Side-chain preferences of a nanobody designed against a bacterial transcriptional regulator

The starting design was a nanobody of 122 residues, modelled with its three CDR loops and part of its framework lying against a largely helical surface of the target, a DNA-binding transcriptional regulator from the bacterial candidate phyla. All structures and outcomes described here were computed, and none was confirmed by experiment.

Target sequence: MKNLDDRDNWKNEDTTRLFRAVLELKTVNEAEMFFRDLMTPQEIETFAERFKVAELLTKGVSYREIYKQTKVSTATITRINQWLERGMGGYKMAISRLNLTGKHQHTKTGTVL

Starting nanobody sequence: QVQLQESGGGLVQAGGSLRLSCAASGNTSSISISGWYRQAPGKERELVAGIFVVGLTDYADSVKGRFTISRDNAKNTVYLQMNSLKPEDTAVYYCAVVSSDKNSVTNYDLYWGQGTQVTVSS

Structure prediction before any mutation:
Amino acid sequence: MKNLDDRDNWKNEDTTRLFRAVLELKTVNEAEMFFRDLMTPQEIETFAERFKVAELLTKGVSYREIYKQTKVSTATITRINQWLERGMGGYKMAISRLNLTGKHQHTKTGTVL
Amino acid sequence: QVQLQESGGGLVQAGGSLRLSCAASGNTSSISISGWYRQAPGKERELVAGIFVVGLTDYADSVKGRFTISRDNAKNTVYLQMNSLKPEDTAVYYCAVVSSDKNSVTNYDLYWGQGTQVTVSS
Repeated sequence: MKNLDDRDNWKNEDTTRLFRAVLELKTVNEAEMFFRDLMTPQEIETFAERFKVAELLTKGVSYREIYKQTKVSTATITRINQWLERGMGGYKMAISRLNLTGKHQHTKTGTVL
Repeated sequence: QVQLQESGGGLVQAGGSLRLSCAASGNTSSISISGWYRQAPGKERELVAGIFVVGLTDYADSVKGRFTISRDNAKNTVYLQMNSLKPEDTAVYYCAVVSSDKNSVTNYDLYWGQGTQVTVSS
């Protein structure tokens, strides 16, 4: 029986190959196609909701307000915040790149470069 | 609206240090992320470092361990301490901030500074 508490015990040749396939996706549509084949609609919605909670947490939104917006339990918000702060660093990396360097839904430039 | 003023660039020898500053003015209460980009001649602009309003930080792999981003909330100023500089760090460095509705993840504005030149000689 494997120890389920090791945050690196999931890494193997199969998981590495999965993530290499993810790196080949070039557009939002391609990502939607691949992840919809891989996941159920409910799984996609759950993961999108977790990502939204992480984004709100990086903005300093209170747990009460996050619950109001998302109906995600306080226990789940707490786990996401713990991982945001002390996990692999993946949430903060993705959020910073999406907002600072990546594609944005509504972007204005204050100074033209 | 947010206005950004960078300072601290210049010419430095390899192995040296510089500290960049980015002072924000205007409607700064909605800033959720501040960061630094750089663009070298002939290359695409790249994110160097970011700092979230909640204090979390993120760095490009090429600068980890050498650069430190920090913020002084009283001065609305973000700093990039650049140590152990290499000729490859030569670029125009741009401050950037994201201003958004605190309760939304979909509506935000991205503001840029004018840039400050960093030149690292060998």

Residues are numbered sequentially along each chain, without an antibody numbering scheme. In the starting model, CDR2 lay across target T58, L84, E85 and the helical stretch from K92 to S96. CDR1 and the framework residues Y37 and L47 gathered around target L100, while CDR3 formed hydrogen bonds to target K59 and reached along its helix to K52.

The first mutant, F52D, replaced a CDR2 phenylalanine that rested against target T58, K92, I95 and S96. It was predicted to bind far less avidly than the starting design. No reliable pose emerged, but a plausible reason is that a short, charged aspartate could not cover the nonpolar surface that the ring had occupied.

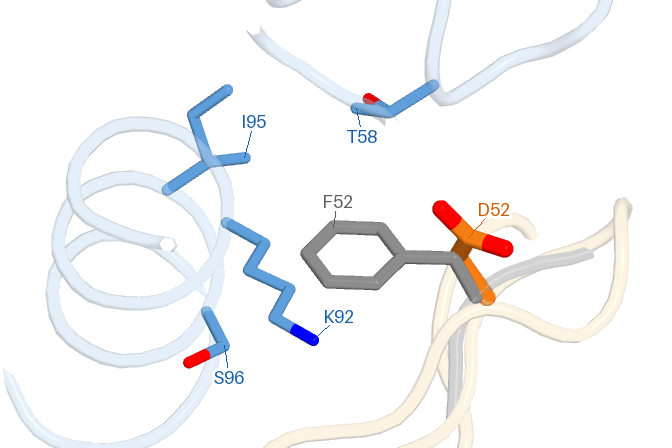
Close-up of F52D laid onto the earlier design's pose, with the old side chain in gray, the new one in orange and target T58, K92, I95 and S96 in blue. In every panel, a dashed line is a polar contact in that particular model; only those that persist from model to model count as bonds in the text.

S100I altered a CDR3 serine that was hydrogen-bonded to target K59. Incorporating it was expected to reduce affinity sharply. The mutant could not be placed with confidence. Isoleucine has no hydroxyl and is bulkier than serine, so either the lost bond or crowding may have been responsible.

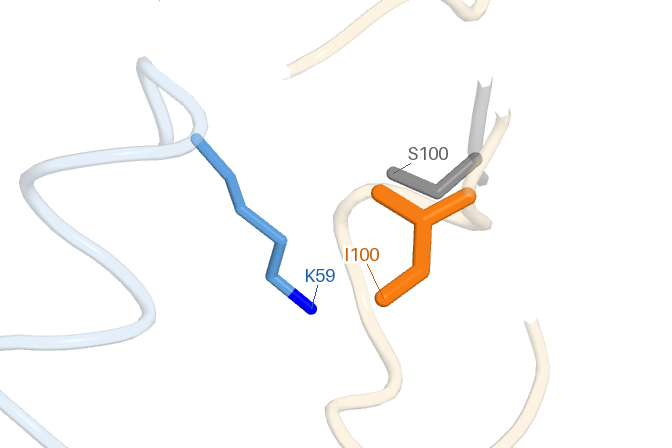
Close-up of S100I with target K59.

S34M+L56A changed a CDR1 serine that grazed target L100 and a CDR2 leucine that lay against target L84 and E85. The predicted grip of this variant loosened greatly. Its pose was uncertain, and the effect of added bulk at position 34 could not be separated from that of lost bulk at position 56.

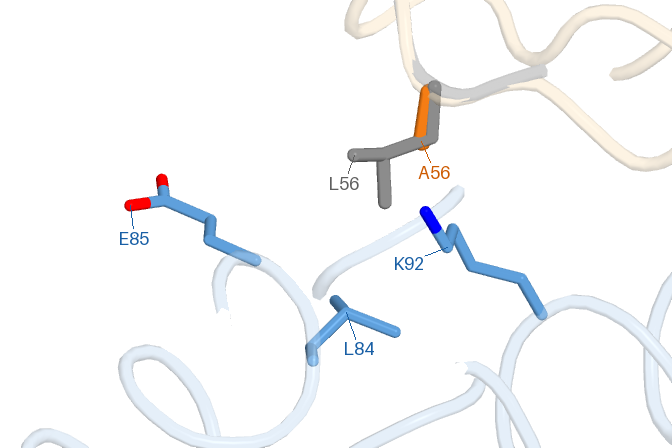
Close-up of L56A with target L84, E85 and K92.

F52Q put glutamine in place of the ring that contacted target T58, K92, I95 and S96. This mutant was predicted to bind less avidly than the starting design. Of those partners, Q52 kept only T58, and several contacts shifted elsewhere. A neutral, flexible side chain apparently fitted the site but could not bridge the two target helices as phenylalanine had.

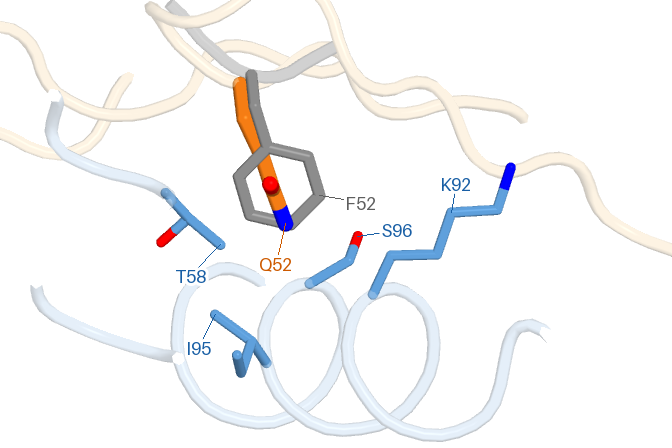
Close-up of F52Q with target T58, K92, I95 and S96.

D58T replaced a CDR2 aspartate that touched target M93 and formed a hydrogen bond with S96. Incorporating it was predicted to boost affinity, and the mutant became the best design so far. The threonine leaned on target K92 instead. Binder L47 and L56 gained contact with target S96 and K92, respectively, although binder Y37 lost its hold on L100. Removing a charge that is costly to shield from water may have let CDR2 settle more favorably against the helix.

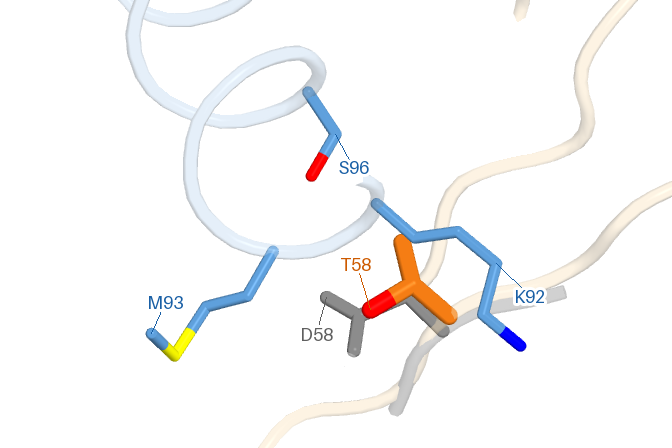
Close-up of D58T with target K92, M93 and S96.

G35A+L56S, made with D58T in place, altered a glycine at the edge of target L100 and the leucine that now met target L84, E85 and K92. The modelled grip loosened greatly. A35 made contact with target L100 and S56 formed a hydrogen bond with E85, while binder L47 drew away from target S96 and R97. The new bond may have been a poor substitute for the leucine's packing, though the alanine could also have contributed.

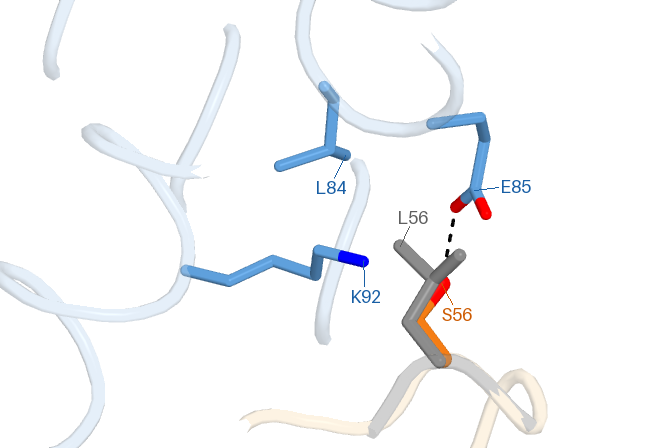
Close-up of L56S with target L84, E85 and K92.

I33R introduced arginine where a CDR1 isoleucine touched target L100. The mutant was expected to bind far less avidly than the best design so far. No dependable pose was obtained, but a long, charged side chain was probably ill suited to a site beside a leucine.

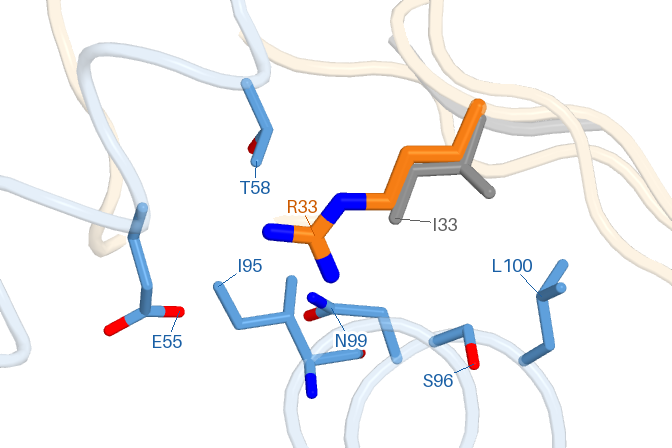
Close-up of I33R laid onto the earlier design's pose, with target E55, T58, I95, S96, N99 and L100.

F52V+V53I changed both the ring spanning target T58, K92, I95 and S96 and the adjacent valine, which touched target K59. Incorporating the pair was predicted to reduce affinity severely. The binding geometry was left unresolved. Loss of the ring was a likely cause, given the earlier single mutants at position 52, but V53I was not tested alone.

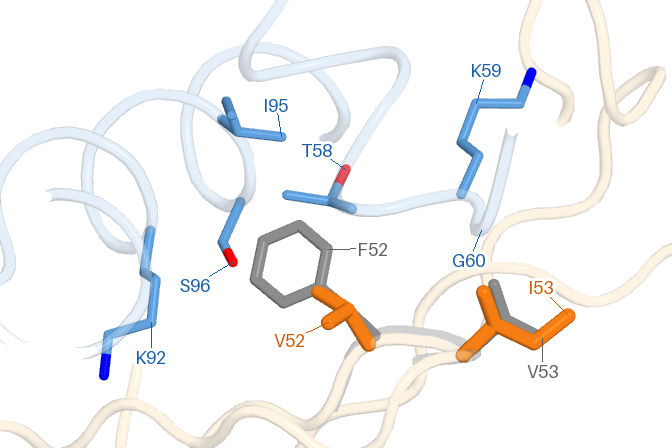
Close-up of F52V+V53I with target T58, K59, G60, K92, I95 and S96.

I33V+L56E shortened the isoleucine beside target L100 and put an acid in place of the leucine on target L84, E85 and K92. The computed grip loosened greatly, and the model settled on no clear arrangement. Repulsion between the new glutamate and target E85 was a reasonable explanation, possibly compounded by weaker packing at binder position 33.

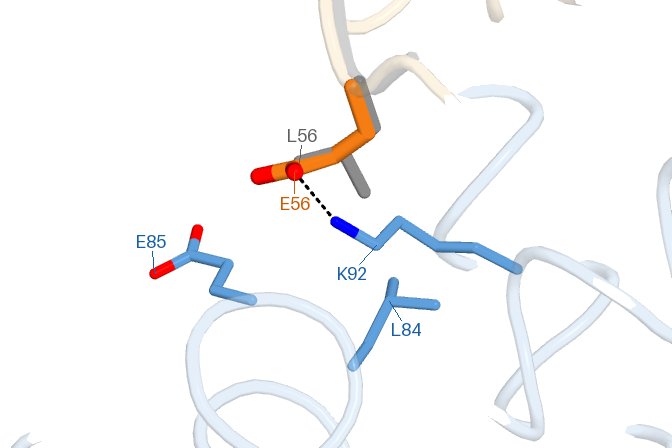
Close-up of L56E with target L84, E85 and K92.

G50V added a side chain to a CDR2 glycine that only brushed target L100. The mutant was predicted to bind about as avidly as the best design so far and was not kept. V50 reached target S96 and L100, and binder Y37 recovered its packing and its hydrogen bond to the L100 backbone. There seemed to be room for valine, although the added contacts brought no evident benefit.

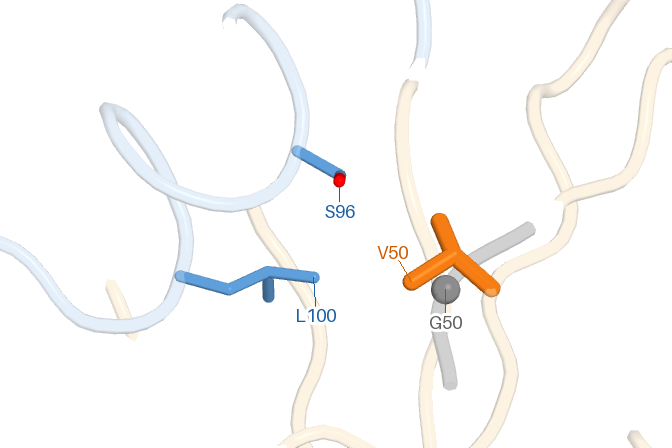
Close-up of G50V with target S96 and L100.

L110Y replaced a CDR3 leucine that lay against target L100 and T107. Incorporating it was expected to leave affinity essentially unaltered, and it was not carried forward. Y110 touched target L100 and Q105, hydrogen-bonded to the L100 backbone and paired its own backbone with that of K108. Binder D101, however, lost its backbone bond to target K59, and binder V105 left target K52, so gains in one part of the loop may have been offset in another.

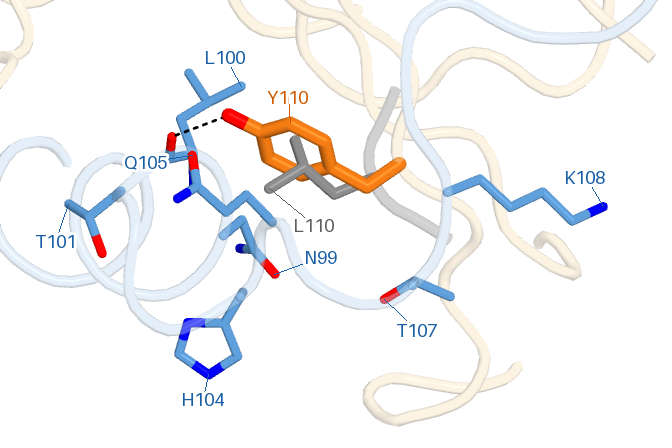
Close-up of L110Y with target N99, L100, T101, H104, Q105, T107 and K108.

I33M exchanged the isoleucine next to target L100 for a longer, unbranched side chain. The predicted grip neither tightened nor loosened appreciably, and isoleucine was retained. M33 still met target L100 and extended to S96 and N99. Set beside I33R, this suggested that the site could accept extra length if the side chain remained nonpolar.

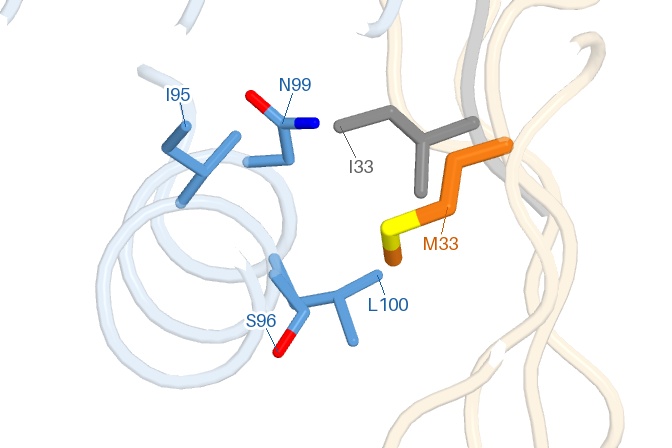
Close-up of I33M with target I95, S96, N99 and L100.

L56N+S100N substituted asparagine for both the leucine on target L84, E85 and K92 and the serine bonded to target K59. This mutant was predicted to bind far less avidly than the best design so far. It yielded no trustworthy pose. Either mutation could have been responsible, the first by giving up nonpolar packing and the second by disturbing the geometry of a hydrogen bond.

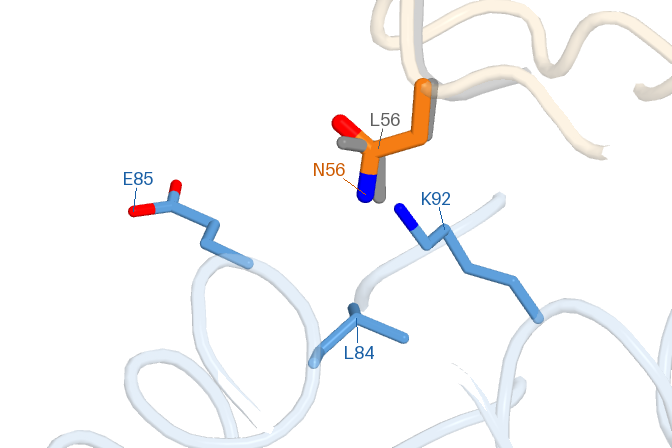
Close-up of L56N with target L84, E85 and K92.

V97I+N103G altered two CDR3 residues, a valine that scarcely reached target L100 and an asparagine that touched target E65 and bonded to Q69 through its backbone. Incorporating them was predicted to make little difference to affinity, and neither was kept. I97 remained marginal to the interface, while G103 lost the E65 contact but preserved the bond to Q69. That bond needs no side chain, which may explain the tolerance.

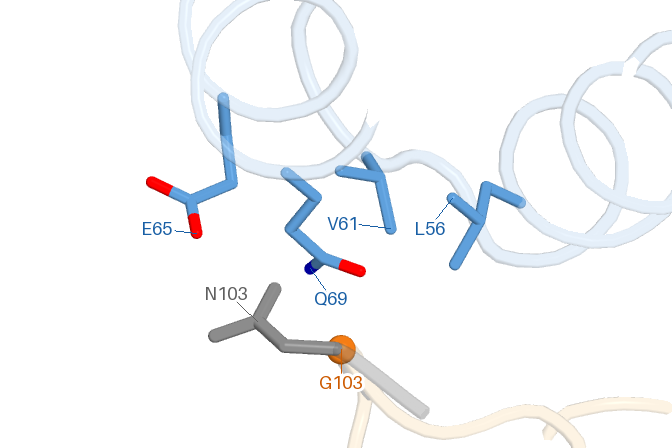
Close-up of N103G with target L56, V61, E65 and Q69.

F52Y+S100A added a hydroxyl to the ring on target T58, K92, I95 and S96 and removed the one that bonded to target K59. The modelled grip loosened greatly, with no convincing placement of the nanobody. The tyrosine may have been crowded, or the serine's bond may have been needed; the double mutant could not distinguish these possibilities.

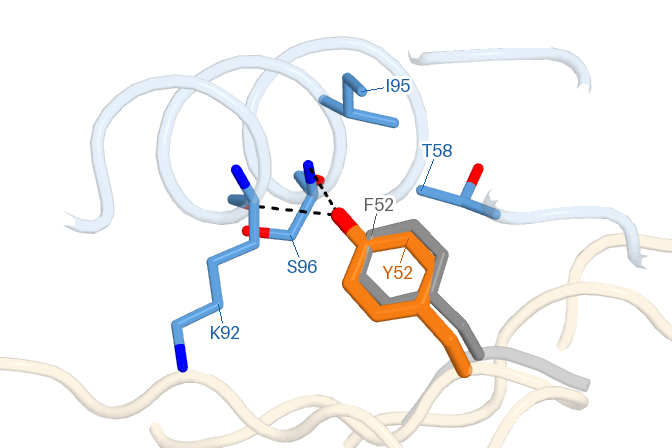
Close-up of F52Y with target T58, K92, I95 and S96.

V98Y enlarged a CDR3 valine that sat against target N99 and L100. The mutant was expected to bind far less avidly than the best design so far. Y98 retained N99 but lost L100, even as binder Y37 regained that residue. The ring was perhaps too large for the valine's place, although the contacts alone did not account for so large an effect.

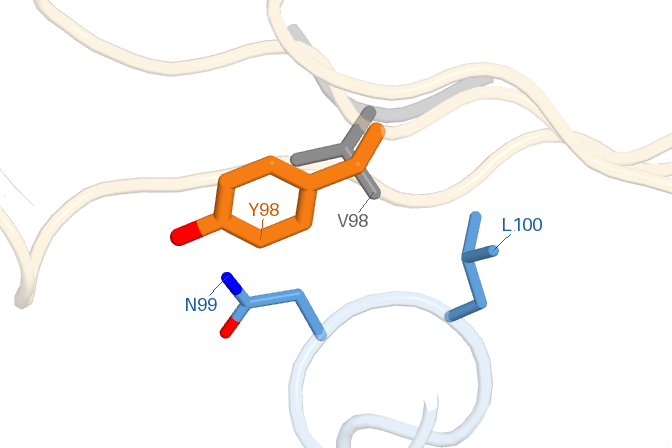
Close-up of V98Y with target N99 and L100.

T58Y+N103Y placed tyrosines at the binder threonine that leaned on target K92 and at the asparagine that met target E65 and Q69. Incorporating both was predicted to boost affinity, and this mutant became the best design so far. Y58 lay along target K92, M93 and S96 and formed a hydrogen bond with R97. Y103 kept the E65 contact and the backbone bond to Q69 while also reaching target V61. Both rings plausibly helped by covering more surface, but neither was tested alone.

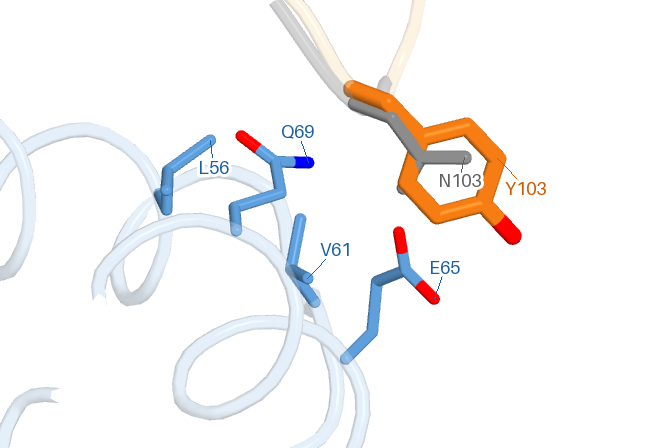
Close-up of N103Y with target L56, V61, E65 and Q69.

F52T, made with both tyrosines in place, put threonine where the ring still contacted target T58, K92, I95 and S96. The predicted grip loosened greatly. Like glutamine before it, T52 touched only target T58, which again suggested that this position had to reach the helix bearing I95 as well.

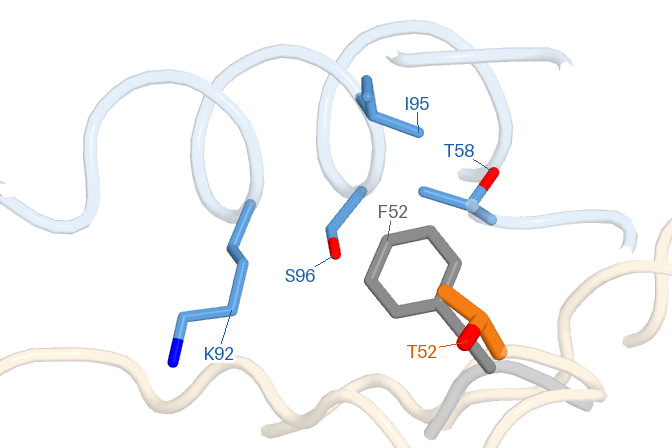
Close-up of F52T with target T58, K92, I95 and S96.

S32L replaced a CDR1 serine that rested against target K59. The mutant was predicted to bind far less avidly than the best design so far. L32 still touched K59, while binder I33 lost target S96 and binder K102 gained target G60. These modest shifts did not explain the outcome well, though a bulky nonpolar group may have been unfavorable beside the hydrogen-bonded lysine.

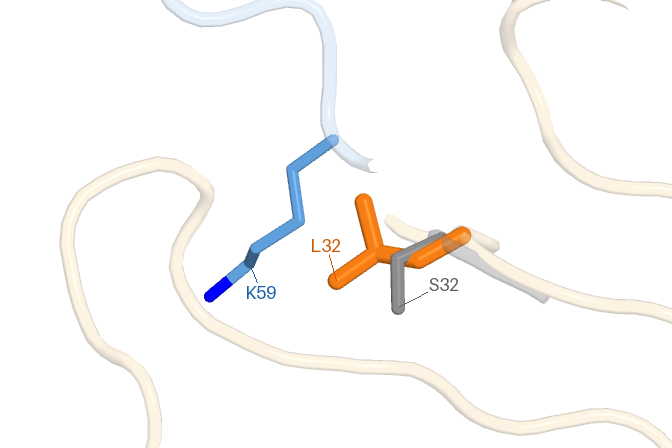
Close-up of S32L with target K59.

The best design overall was therefore the T58Y+N103Y mutant, which differed from the start by D58Y+N103Y, with D58T as an intermediate step. It was predicted to bind far more strongly than the starting design, and its interface was modelled with moderate confidence.

Final nanobody sequence: QVQLQESGGGLVQAGGSLRLSCAASGNTSSISISGWYRQAPGKERELVAGIFVVGLTYYADSVKGRFTISRDNAKNTVYLQMNSLKPEDTAVYYCAVVSSDKYSVTNYDLYWGQGTQVTVSS

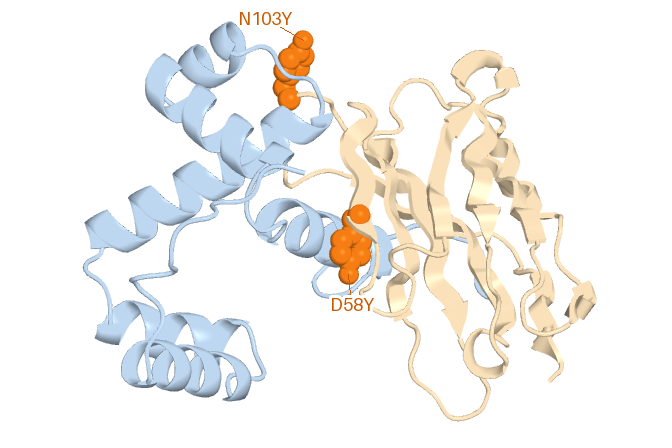
The whole final complex, with the target in pale blue, the nanobody in pale orange and the side chains changed by D58Y+N103Y as orange spheres.

Taken together, the predictions favored a binder that laid aromatic and nonpolar CDR2 side chains across the target's helices. The clearest preference was for phenylalanine at position 52, bridging target T58 and the stretch from K92 to S96. Leucine appeared to suit position 56, against target L84, E85 and K92, although it was only ever changed alongside another residue. Near target L100, position 33 accepted isoleucine or methionine, and position 98 did better with a compact valine than with tyrosine. Around target K59, the models favored small polar serines at positions 32 and 100, with backbone hydrogen bonds supplied by binder D101 and S104. Tyrosines at positions 58 and 103 were favored as a pair, and even threonine was preferred to aspartate at 58.

The predictions argued against small or polar replacements at binder position 52, arginine at 33, added bulk at 32, 98 or 100 and, less certainly, short, polar or acidic residues at 56. Extra contacts from G50V, L110Y or I33M brought no clear predicted gain, so the models favored preserving the central packing and the hydrogen bonds to target K59 over simply touching more of the target.